# Side-chain replacements in a nanobody against Rrp5

The target was the rRNA biogenesis protein Rrp5, possibly a single domain of it.

Target sequence: MSRIKLLLDVVNGMRSLADSLEIMANAMSDGDSIPKEKVSAQKGADTPSVTHEQLRELAVKLSREKKREEIKQLIEKYGVKNITAVAVSDLDAFYADLQQMEVE

Starting nanobody sequence: QVQLQESGGGLVQAGGSLRLSCAVSGSISGIDFLDWYRQAPGKQRELVASLSRLGNTEYADSVKGRFTITRDNAKNTVYLQMNSLKPEDTAVYYCHAILAGYDFDVDYTEYWGQGTQVTVSS

Modelled complex:
């Protein structure tokens, strides 16, 4: 099998991905910025059951219920600046931590 | 900017029904929570019903089974259907919205309507 042909197949795959990202970016530019789900390819083994939108809803609810300091500490624990920046692999854990605040 | 305008308040007999409307300026889909609050004379303002952007609802115990919050995104309007009204439901009812940006950490913006009077006579 030619290694040059294999490399060209990889290059073509990268070009296809880039075209897809350009289409997404153009759709976002034509209107108000819509919060994006992360559009990068997911790792095949890590599929969270919780979405960023679900995480954000619970976090906003808890902030309304005087849990602001607890949420801020949790954000710092995960090393992110805001809820949208929470890594896909951390979504389920972060959500579980938020649910623990809700019981308190 | 979000502006909220209530309508549909008035005088109604006990056991009756009333539907409040809240017209929302701008897109309702960007709002994280849409709520109804009420304030009776001499009491603190209290949450009556809440509707999240994901469609989850919560109600005060005193109104569960009688009140229903809904929205119509095409009309940019949130509704409060109030059934089996009691004199204790007499209050000024306020439309309320929560907007948290995509950079949300712990802070959010609140918007309030001017209120509409609901009076339930015995």
């Amino acid at each position: 099998m030619s290694r040059i042909k294999l490399l060209l197949d990889v290059v073509n795959g990268m070009r296809s991905l880039a075209d897809s990202l350009e289409i997404m970016a153009n759709a976002m530019s034509d209107g108000d910025s819509i919060p994006k789900e992360k559009v990068s390819a997911q790792k095949g083994a890590d599929t969270p059951s919780v979405t960023h939108e679900q995480l954000r809803e619970l976090a906003v609810k808890l902030s309304r219920e005087k849990k602001r300091e607890e949420i801020k500490q949790l954000i710092e624990k995960y090393g992110v600046k805001n809820i949208t920046a929470v890594a896909v692999s951390d979504l389920d854990a972060f959500y579980a931590d938020l649910q623990q605040m809700e019981v308190e | 900017q979000v502006q909220l305008q209530e309508s549909g308040g008035g005088l109604v007999q006990a056991g009756g029904s009333l539907r409040l409307s809240c017209a929302v300026s701008g897109s309702i889909s960007g709002i994280d929570f849409l709520d109804w609050y009420r304030q009776a004379p001499g009491k603190q303002r209290e949450l009556v019903a809440s509707l999240s952007r994901l469609g989850n609802t919560e109600y005060a115990d005193s109104v569960k089974g009688r009140f229903t919050i809904t929205r119509d995104n095409a009309k940019n309007t949130v509704y409060l259907q109030m059934n089996s009204l009691k004199p204790e439901d007499t209050a000024v009812y306020y439309c309320h919205a929560i907007l948290a940006g995509y950079d949300f950490d712990v802070d959010y913006t609140e918007y309030w309507g001017q209120g509409t009077q609901v009076t339930v006579s015995s």

Every structure and binding outcome here was predicted by computation rather than measured.

## Step 1: F to I at position 33, D to V at position 103, Y to L at position 108

With these replacements adopted, the target was predicted to be held more weakly. In the starting binder (numbered sequentially, like the target), F33 in CDR1 lay against target E57, V60, K61 and R64. In CDR3, Y108 rested on target S63 and R64, while D103 grazed target N82.

The variant could not be placed reliably. Losing both aromatic rings may have mattered, but no replacement could be singled out. The starting design remained the parent.

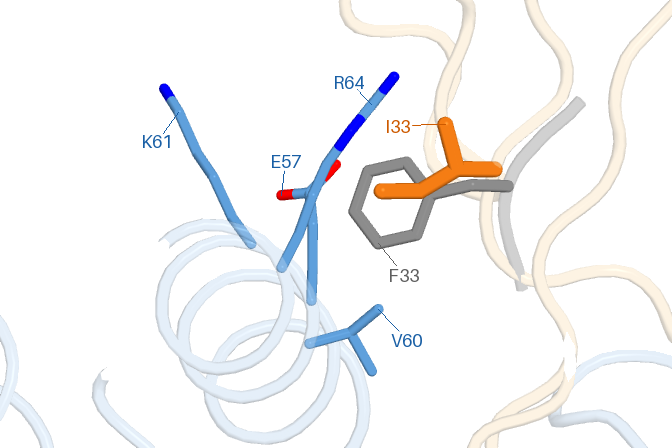
F to I at position 33 beside target E57, V60, K61 and R64, with the old side chain gray, the new one orange and target residues blue. The close-ups each come from a single predicted structure, whose polar contacts are dashed; some don't hold up in repeat predictions, and the text doesn't count them.

## Step 2: S to N at position 52

As for S to N at position 52, the nanobody ended up with weaker predicted binding. Binder S52 in CDR2 had sat against target E57 and hydrogen-bonded to it. Asparagine can also donate hydrogen bonds, but no dependable complex emerged, suggesting that this site needed serine's small size. The parent was kept.

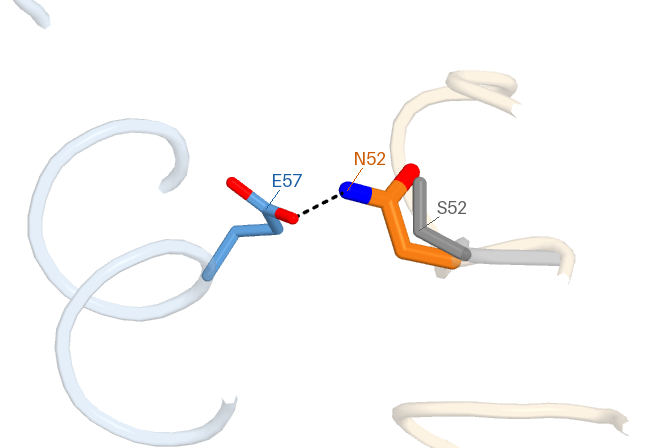
S to N at position 52, with target E57.

## Step 3: F to Y at position 33

After F to Y at position 33, the predicted affinity was higher. The binder's ring still lay against target V60 and R64, and it now hydrogen-bonded to the backbone of target E57. Tyrosine's hydroxyl probably supplied a polar anchor while preserving the aromatic surface. This variant became the parent.

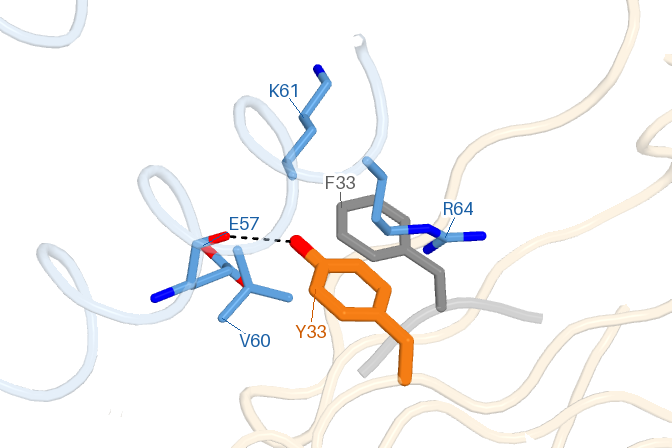
F to Y at position 33, with target E57, V60, K61 and R64.

## Step 4: N to H at position 56, I to V at position 98, D to N at position 105

For this variant, the modelled affinity improved. Binder H56 in CDR2 kept the asparagine's hydrogen bond and packing with target E57, and the smaller V98 in CDR3 still touched target R64. Binder D105 had rested on target N82, whereas N105 hydrogen-bonded to the backbone of target K81. Binder A100 also came to lie against target V60.

Either new contact could have helped, but the credit could not be divided among the replacements. All three were carried forward.

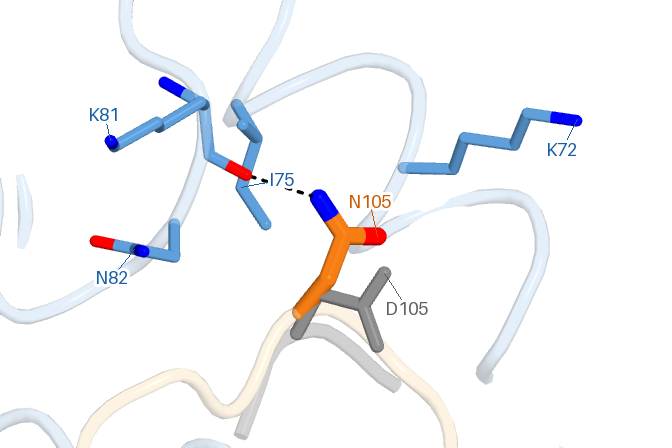
D to N at position 105, with target K72, I75, K81 and N82.

## Step 5: D to N at position 35, S to T at position 52, D to L at position 107

Adopting these replacements was predicted to leave the target held far more weakly. In the parent, D35 in CDR1 and D107 in CDR3 formed salt bridges with target R64 and R68 respectively, and S52 hydrogen-bonded to target E57.

No trustworthy arrangement was found for the variant. Removing negative charge opposite the arginines was a plausible cause, though threonine's extra methyl might also have interfered. The parent stood.

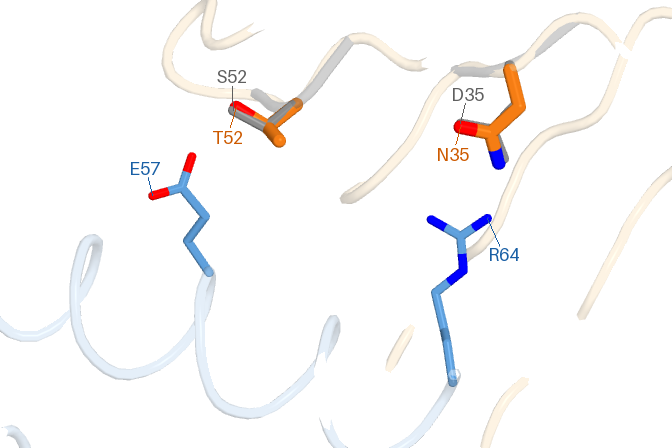
S to T at position 52 and D to N at position 35, with target E57 and R64, the variant laid onto the parent's pose.

## Step 6: L to N at position 54, H to N at position 96, Y to R at position 108

As for this combination, the nanobody ended up binding far worse in the prediction. Binder L54 in CDR2 had covered target E53, Q54 and E57, H96 had brushed target R64, and Y108 had leaned on target S63 and R64.

The variant's placement was uncertain. It gave up nonpolar surface and put a positive charge near target arginines, either of which could have hurt. None of the replacements was kept.

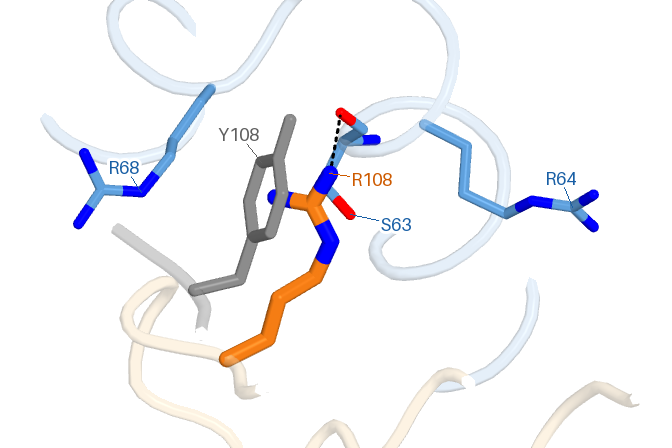
Y to R at position 108, with target S63, R64 and R68.

## Step 7: G to N at position 30

After G to N at position 30, the predicted affinity was about the same. Neither residue at this CDR1 position made lasting contact with the target, so the added amide apparently had little to offer. The parent retained G30.

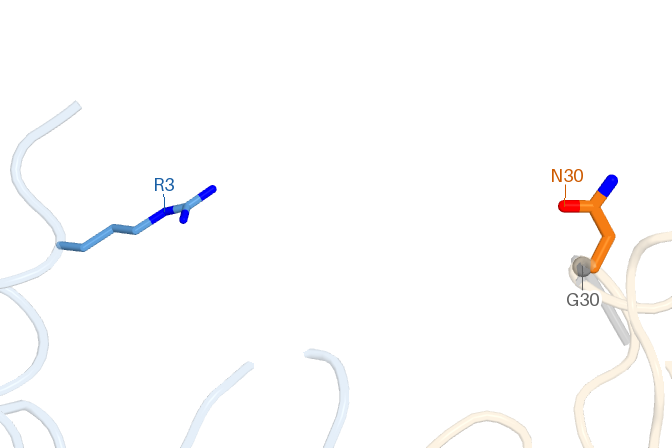
G to N at position 30, with target R3.

## Step 8: I to Q at position 31

For the variant with I to Q at position 31, the computed affinity declined. Neither side chain at this CDR1 position touched the target consistently, so the contacts did not explain the loss. Isoleucine may have supported the loop's shape, and it stayed in the parent.

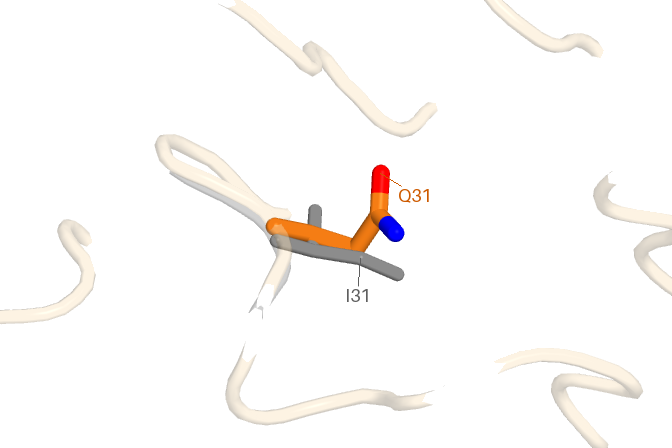
I to Q at position 31, with the old binder laid onto the new pose and no target residue close enough to draw.

## Step 9: L to G at position 54

With L to G at position 54 adopted, the target was expected to be held far more weakly. The binder's leucine had packed against target E53, Q54 and E57, while glycine only skimmed E57. Even polar residues have nonpolar stems, and leaving these uncovered probably accounted for the drop. Leucine was retained.

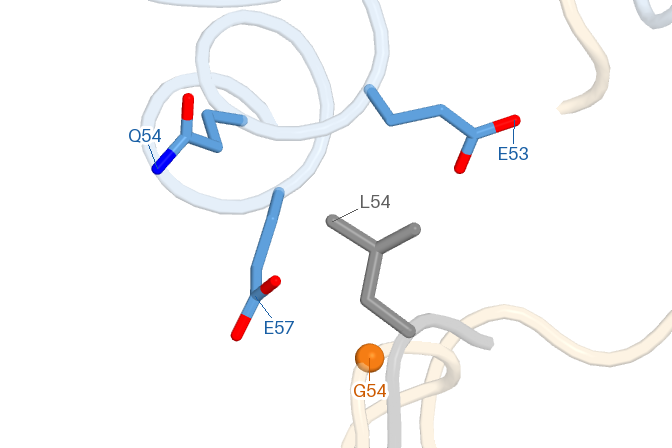
L to G at position 54, with target E53, Q54 and E57.

## Step 10: D to Q at position 35, D to W at position 107, Y to W at position 108

As for these replacements, the nanobody ended up with much poorer predicted binding. They removed the binder charges paired with target R64 and R68 and enlarged the ring beside target S63 and R64. No convincing complex was obtained, so lost charge and added bulk both remained possible causes. The parent was unchanged.

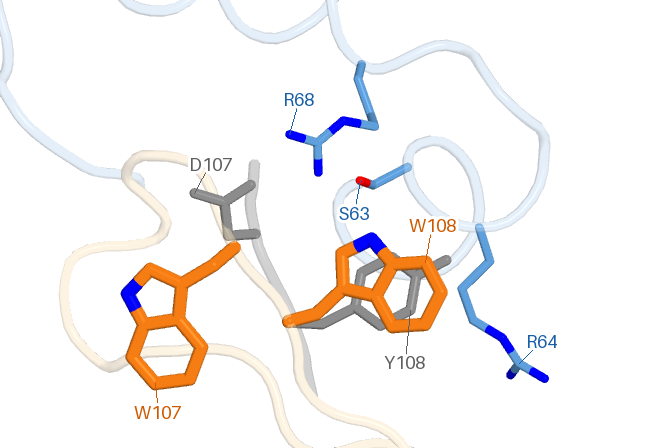
Y to W at position 108 and D to W at position 107, with target S63, R64 and R68, the variant laid onto the parent's pose.

## Step 11: Y to F at position 102

After Y to F at position 102, the modelled affinity was essentially the same. This CDR3 residue hydrogen-bonded to target T84 through its own backbone, as did phenylalanine. The hydroxyl therefore seemed dispensable, but with nothing gained the parent kept Y102.

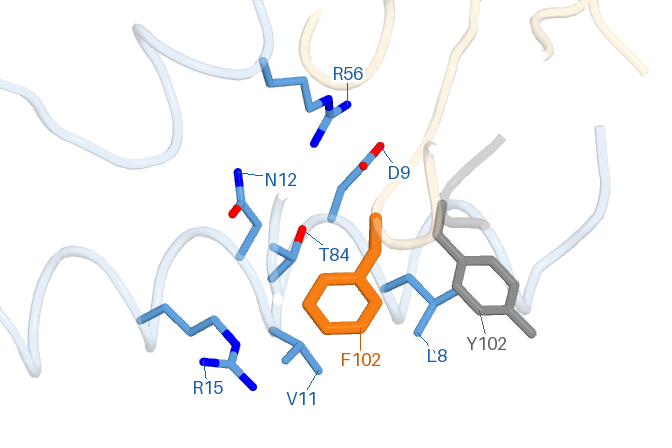
Y to F at position 102, with target L8, D9, V11, N12, R15, R56 and T84.

## Step 12: L to M at position 54

For the variant with L to M at position 54, the predicted affinity fell. Methionine reached the same target residues as leucine, E53, Q54 and E57, so the contacts alone gave no explanation. Leucine's branched, less flexible side chain may have fitted more snugly, and it was kept.

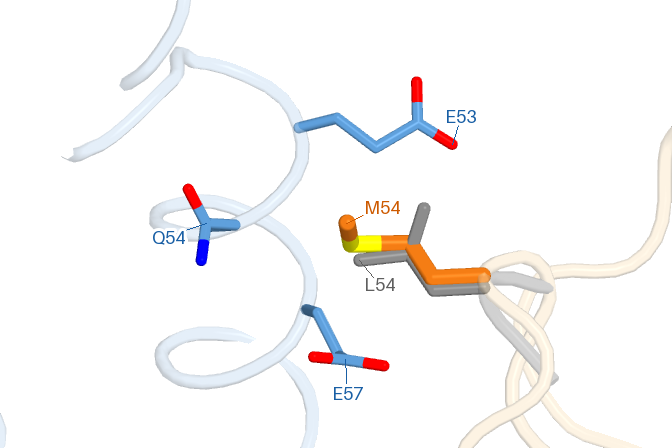
L to M at position 54, with target E53, Q54 and E57.

## Step 13: Y to W at position 108

Adopting Y to W at position 108 alone was predicted to weaken the hold on the target greatly. Tryptophan still lay against target S63 and R64 and even added a hydrogen bond to S63. However, binder N105 lost its bond to the backbone of target K81, and the backbone of binder V106 lost its bond to target S63.

The larger ring probably displaced the neighbouring stretch of CDR3, costing more than it gained. Y108 stayed.

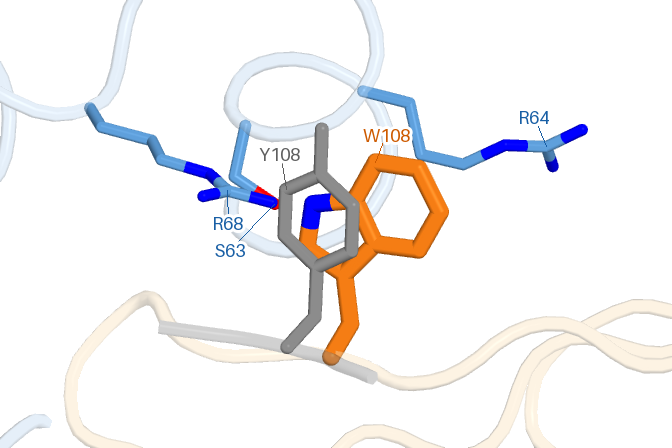
Y to W at position 108, with target S63, R64 and R68.

## Step 14: V to G at position 106

As for V to G at position 106, the nanobody ended up binding better in the prediction. Binder V106 had packed on target R68, I71 and K72, with its backbone hydrogen-bonded to target S63 and R68. Glycine kept only the bond to S63, and binder N105 let go of the target K81 backbone.

In exchange, binder F104 reached target I71, and binder D107 gained a salt bridge with target K72. Removing the side chain seemingly let its neighbours settle closer. This variant became the parent.

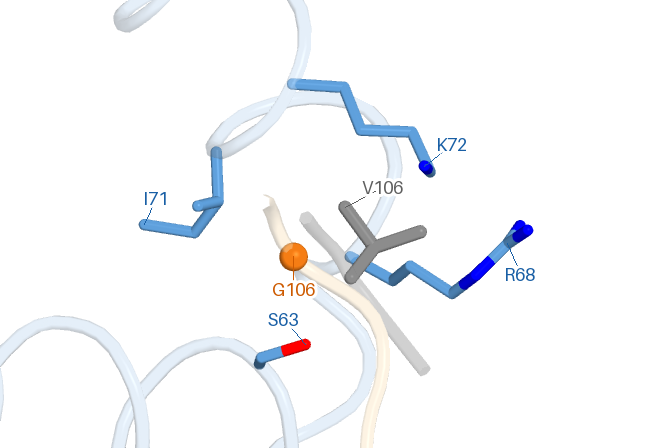
V to G at position 106, with target S63, R68, I71 and K72.

## Step 15: N to Y at position 105

After N to Y at position 105, the computed affinity was about the same. Binder N105 now only brushed target K72, I75 and K81. Tyrosine lay against target K72, I75 and E76 and hydrogen-bonded to E76, yet these added contacts brought no clear benefit, for no evident reason. The parent kept N105.

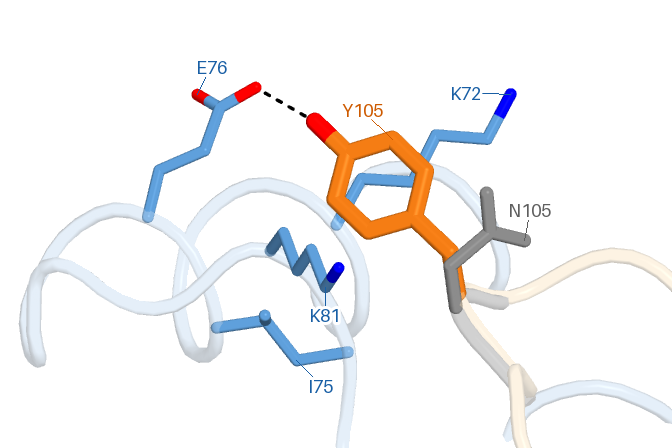
N to Y at position 105, with target K72, I75, E76 and K81.

## Step 16: Y to R at position 102

For the variant with Y to R at position 102, the predicted affinity held steady. The binder's backbone hydrogen bond to target T84 survived again. Tolerance of both phenylalanine and arginine suggested that the main chain did the work here. The replacement was not carried forward.

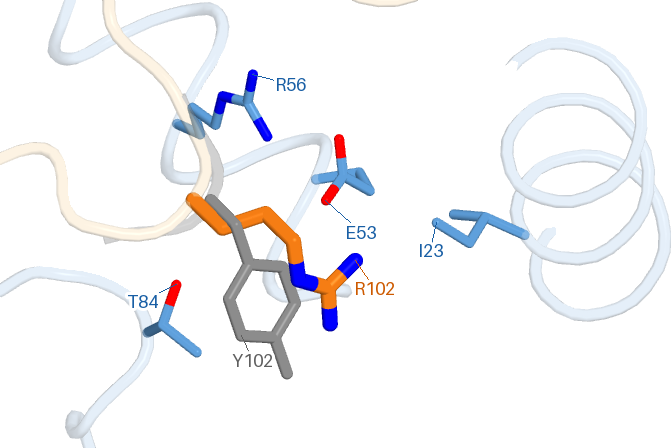
Y to R at position 102, with target I23, E53, R56 and T84, the old binder laid onto the new pose.

## Step 17: D to P at position 35

With D to P at position 35 adopted, the target was predicted to be held far more loosely. The binder's salt bridge with target R64 gave way to a faint contact. Lost charge fitted every variant tried at this position, although proline could also have distorted the backbone. D35 was retained.

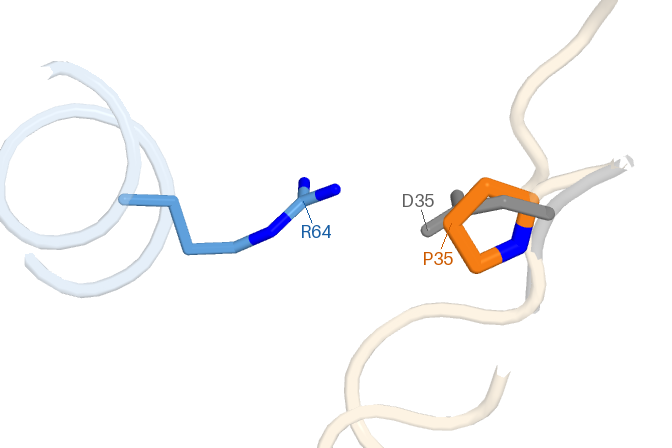
D to P at position 35, with target R64, the old binder laid onto the new pose.

## Step 18: H to Y at position 56, V to F at position 98, G to W at position 106

As for these replacements, the nanobody ended up with far weaker predicted binding. In the parent, H56 hydrogen-bonded to target E57, V98 touched target R64, and the G106 backbone bonded to target S63.

The variant could not be positioned with confidence. Each new side chain was larger, so crowding was plausible, but its source could not be isolated. The parent was kept.

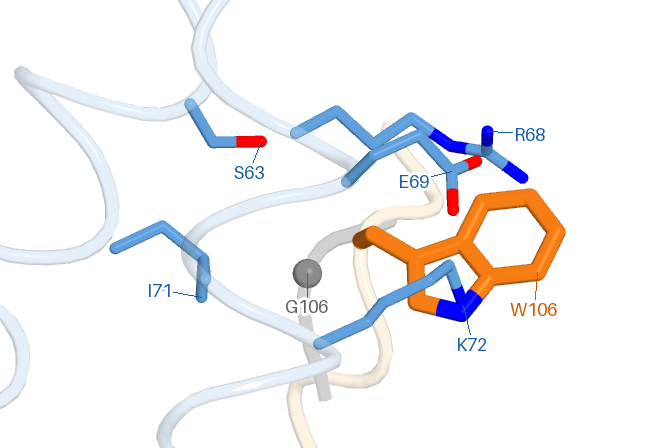
G to W at position 106, with target S63, R68, E69, I71 and K72, the variant laid onto the parent's pose.

## The resulting design

The best design came from step 14. It carried F to Y at position 33, N to H at position 56, I to V at position 98, D to N at position 105 and V to G at position 106. It was predicted to bind far better than the starting nanobody, with a confidently modelled interface.

Final sequence: QVQLQESGGGLVQAGGSLRLSCAVSGSISGIDYLDWYRQAPGKQRELVASLSRLGHTEYADSVKGRFTITRDNAKNTVYLQMNSLKPEDTAVYYCHAVLAGYDFNGDYTEYWGQGTQVTVSS

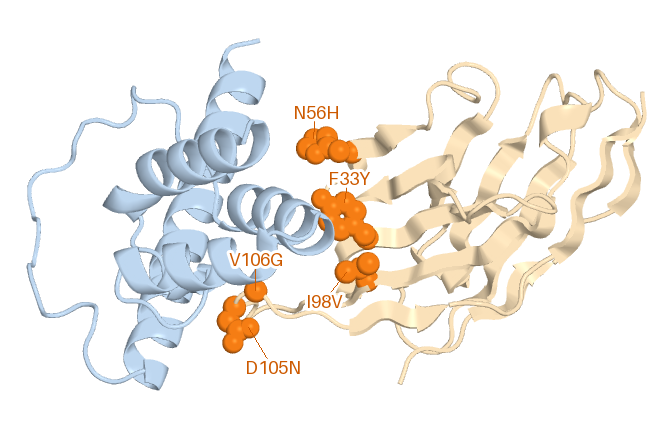
The whole final complex, with the target pale blue, the binder pale orange and side chains that differ from the start as orange spheres.

## What this target wants from a binder

The predictions favored complementary charges along a mostly helical surface. Binder D32, D35, E58 and D107 paired with target R56, R64, K61 and R68/K72 respectively, while binder R53 paired with target E53. Of these, only D35 was replaced on its own.

They also favored closely fitting side chains: tyrosine at binder position 33 for packing and a bond to the target E57 backbone, small serine at 52 beside E57, leucine at 54 and tyrosine at 108. Binder H56 also bonded to target E57. Binder F104, never varied, covered target A59, V60, S63, I71 and I83, and glycine at 106 appeared to give it and D107 room. Binder positions 30, 102 and 105 tolerated the changes tried.

The predictions argued against removing the acid at binder position 35, enlarging 52 or 108, giving up leucine at 54, and making 31 polar despite its lack of steady target contact. They favored replacements that suited the whole loop, since a new contact could cost its neighbours more than it added.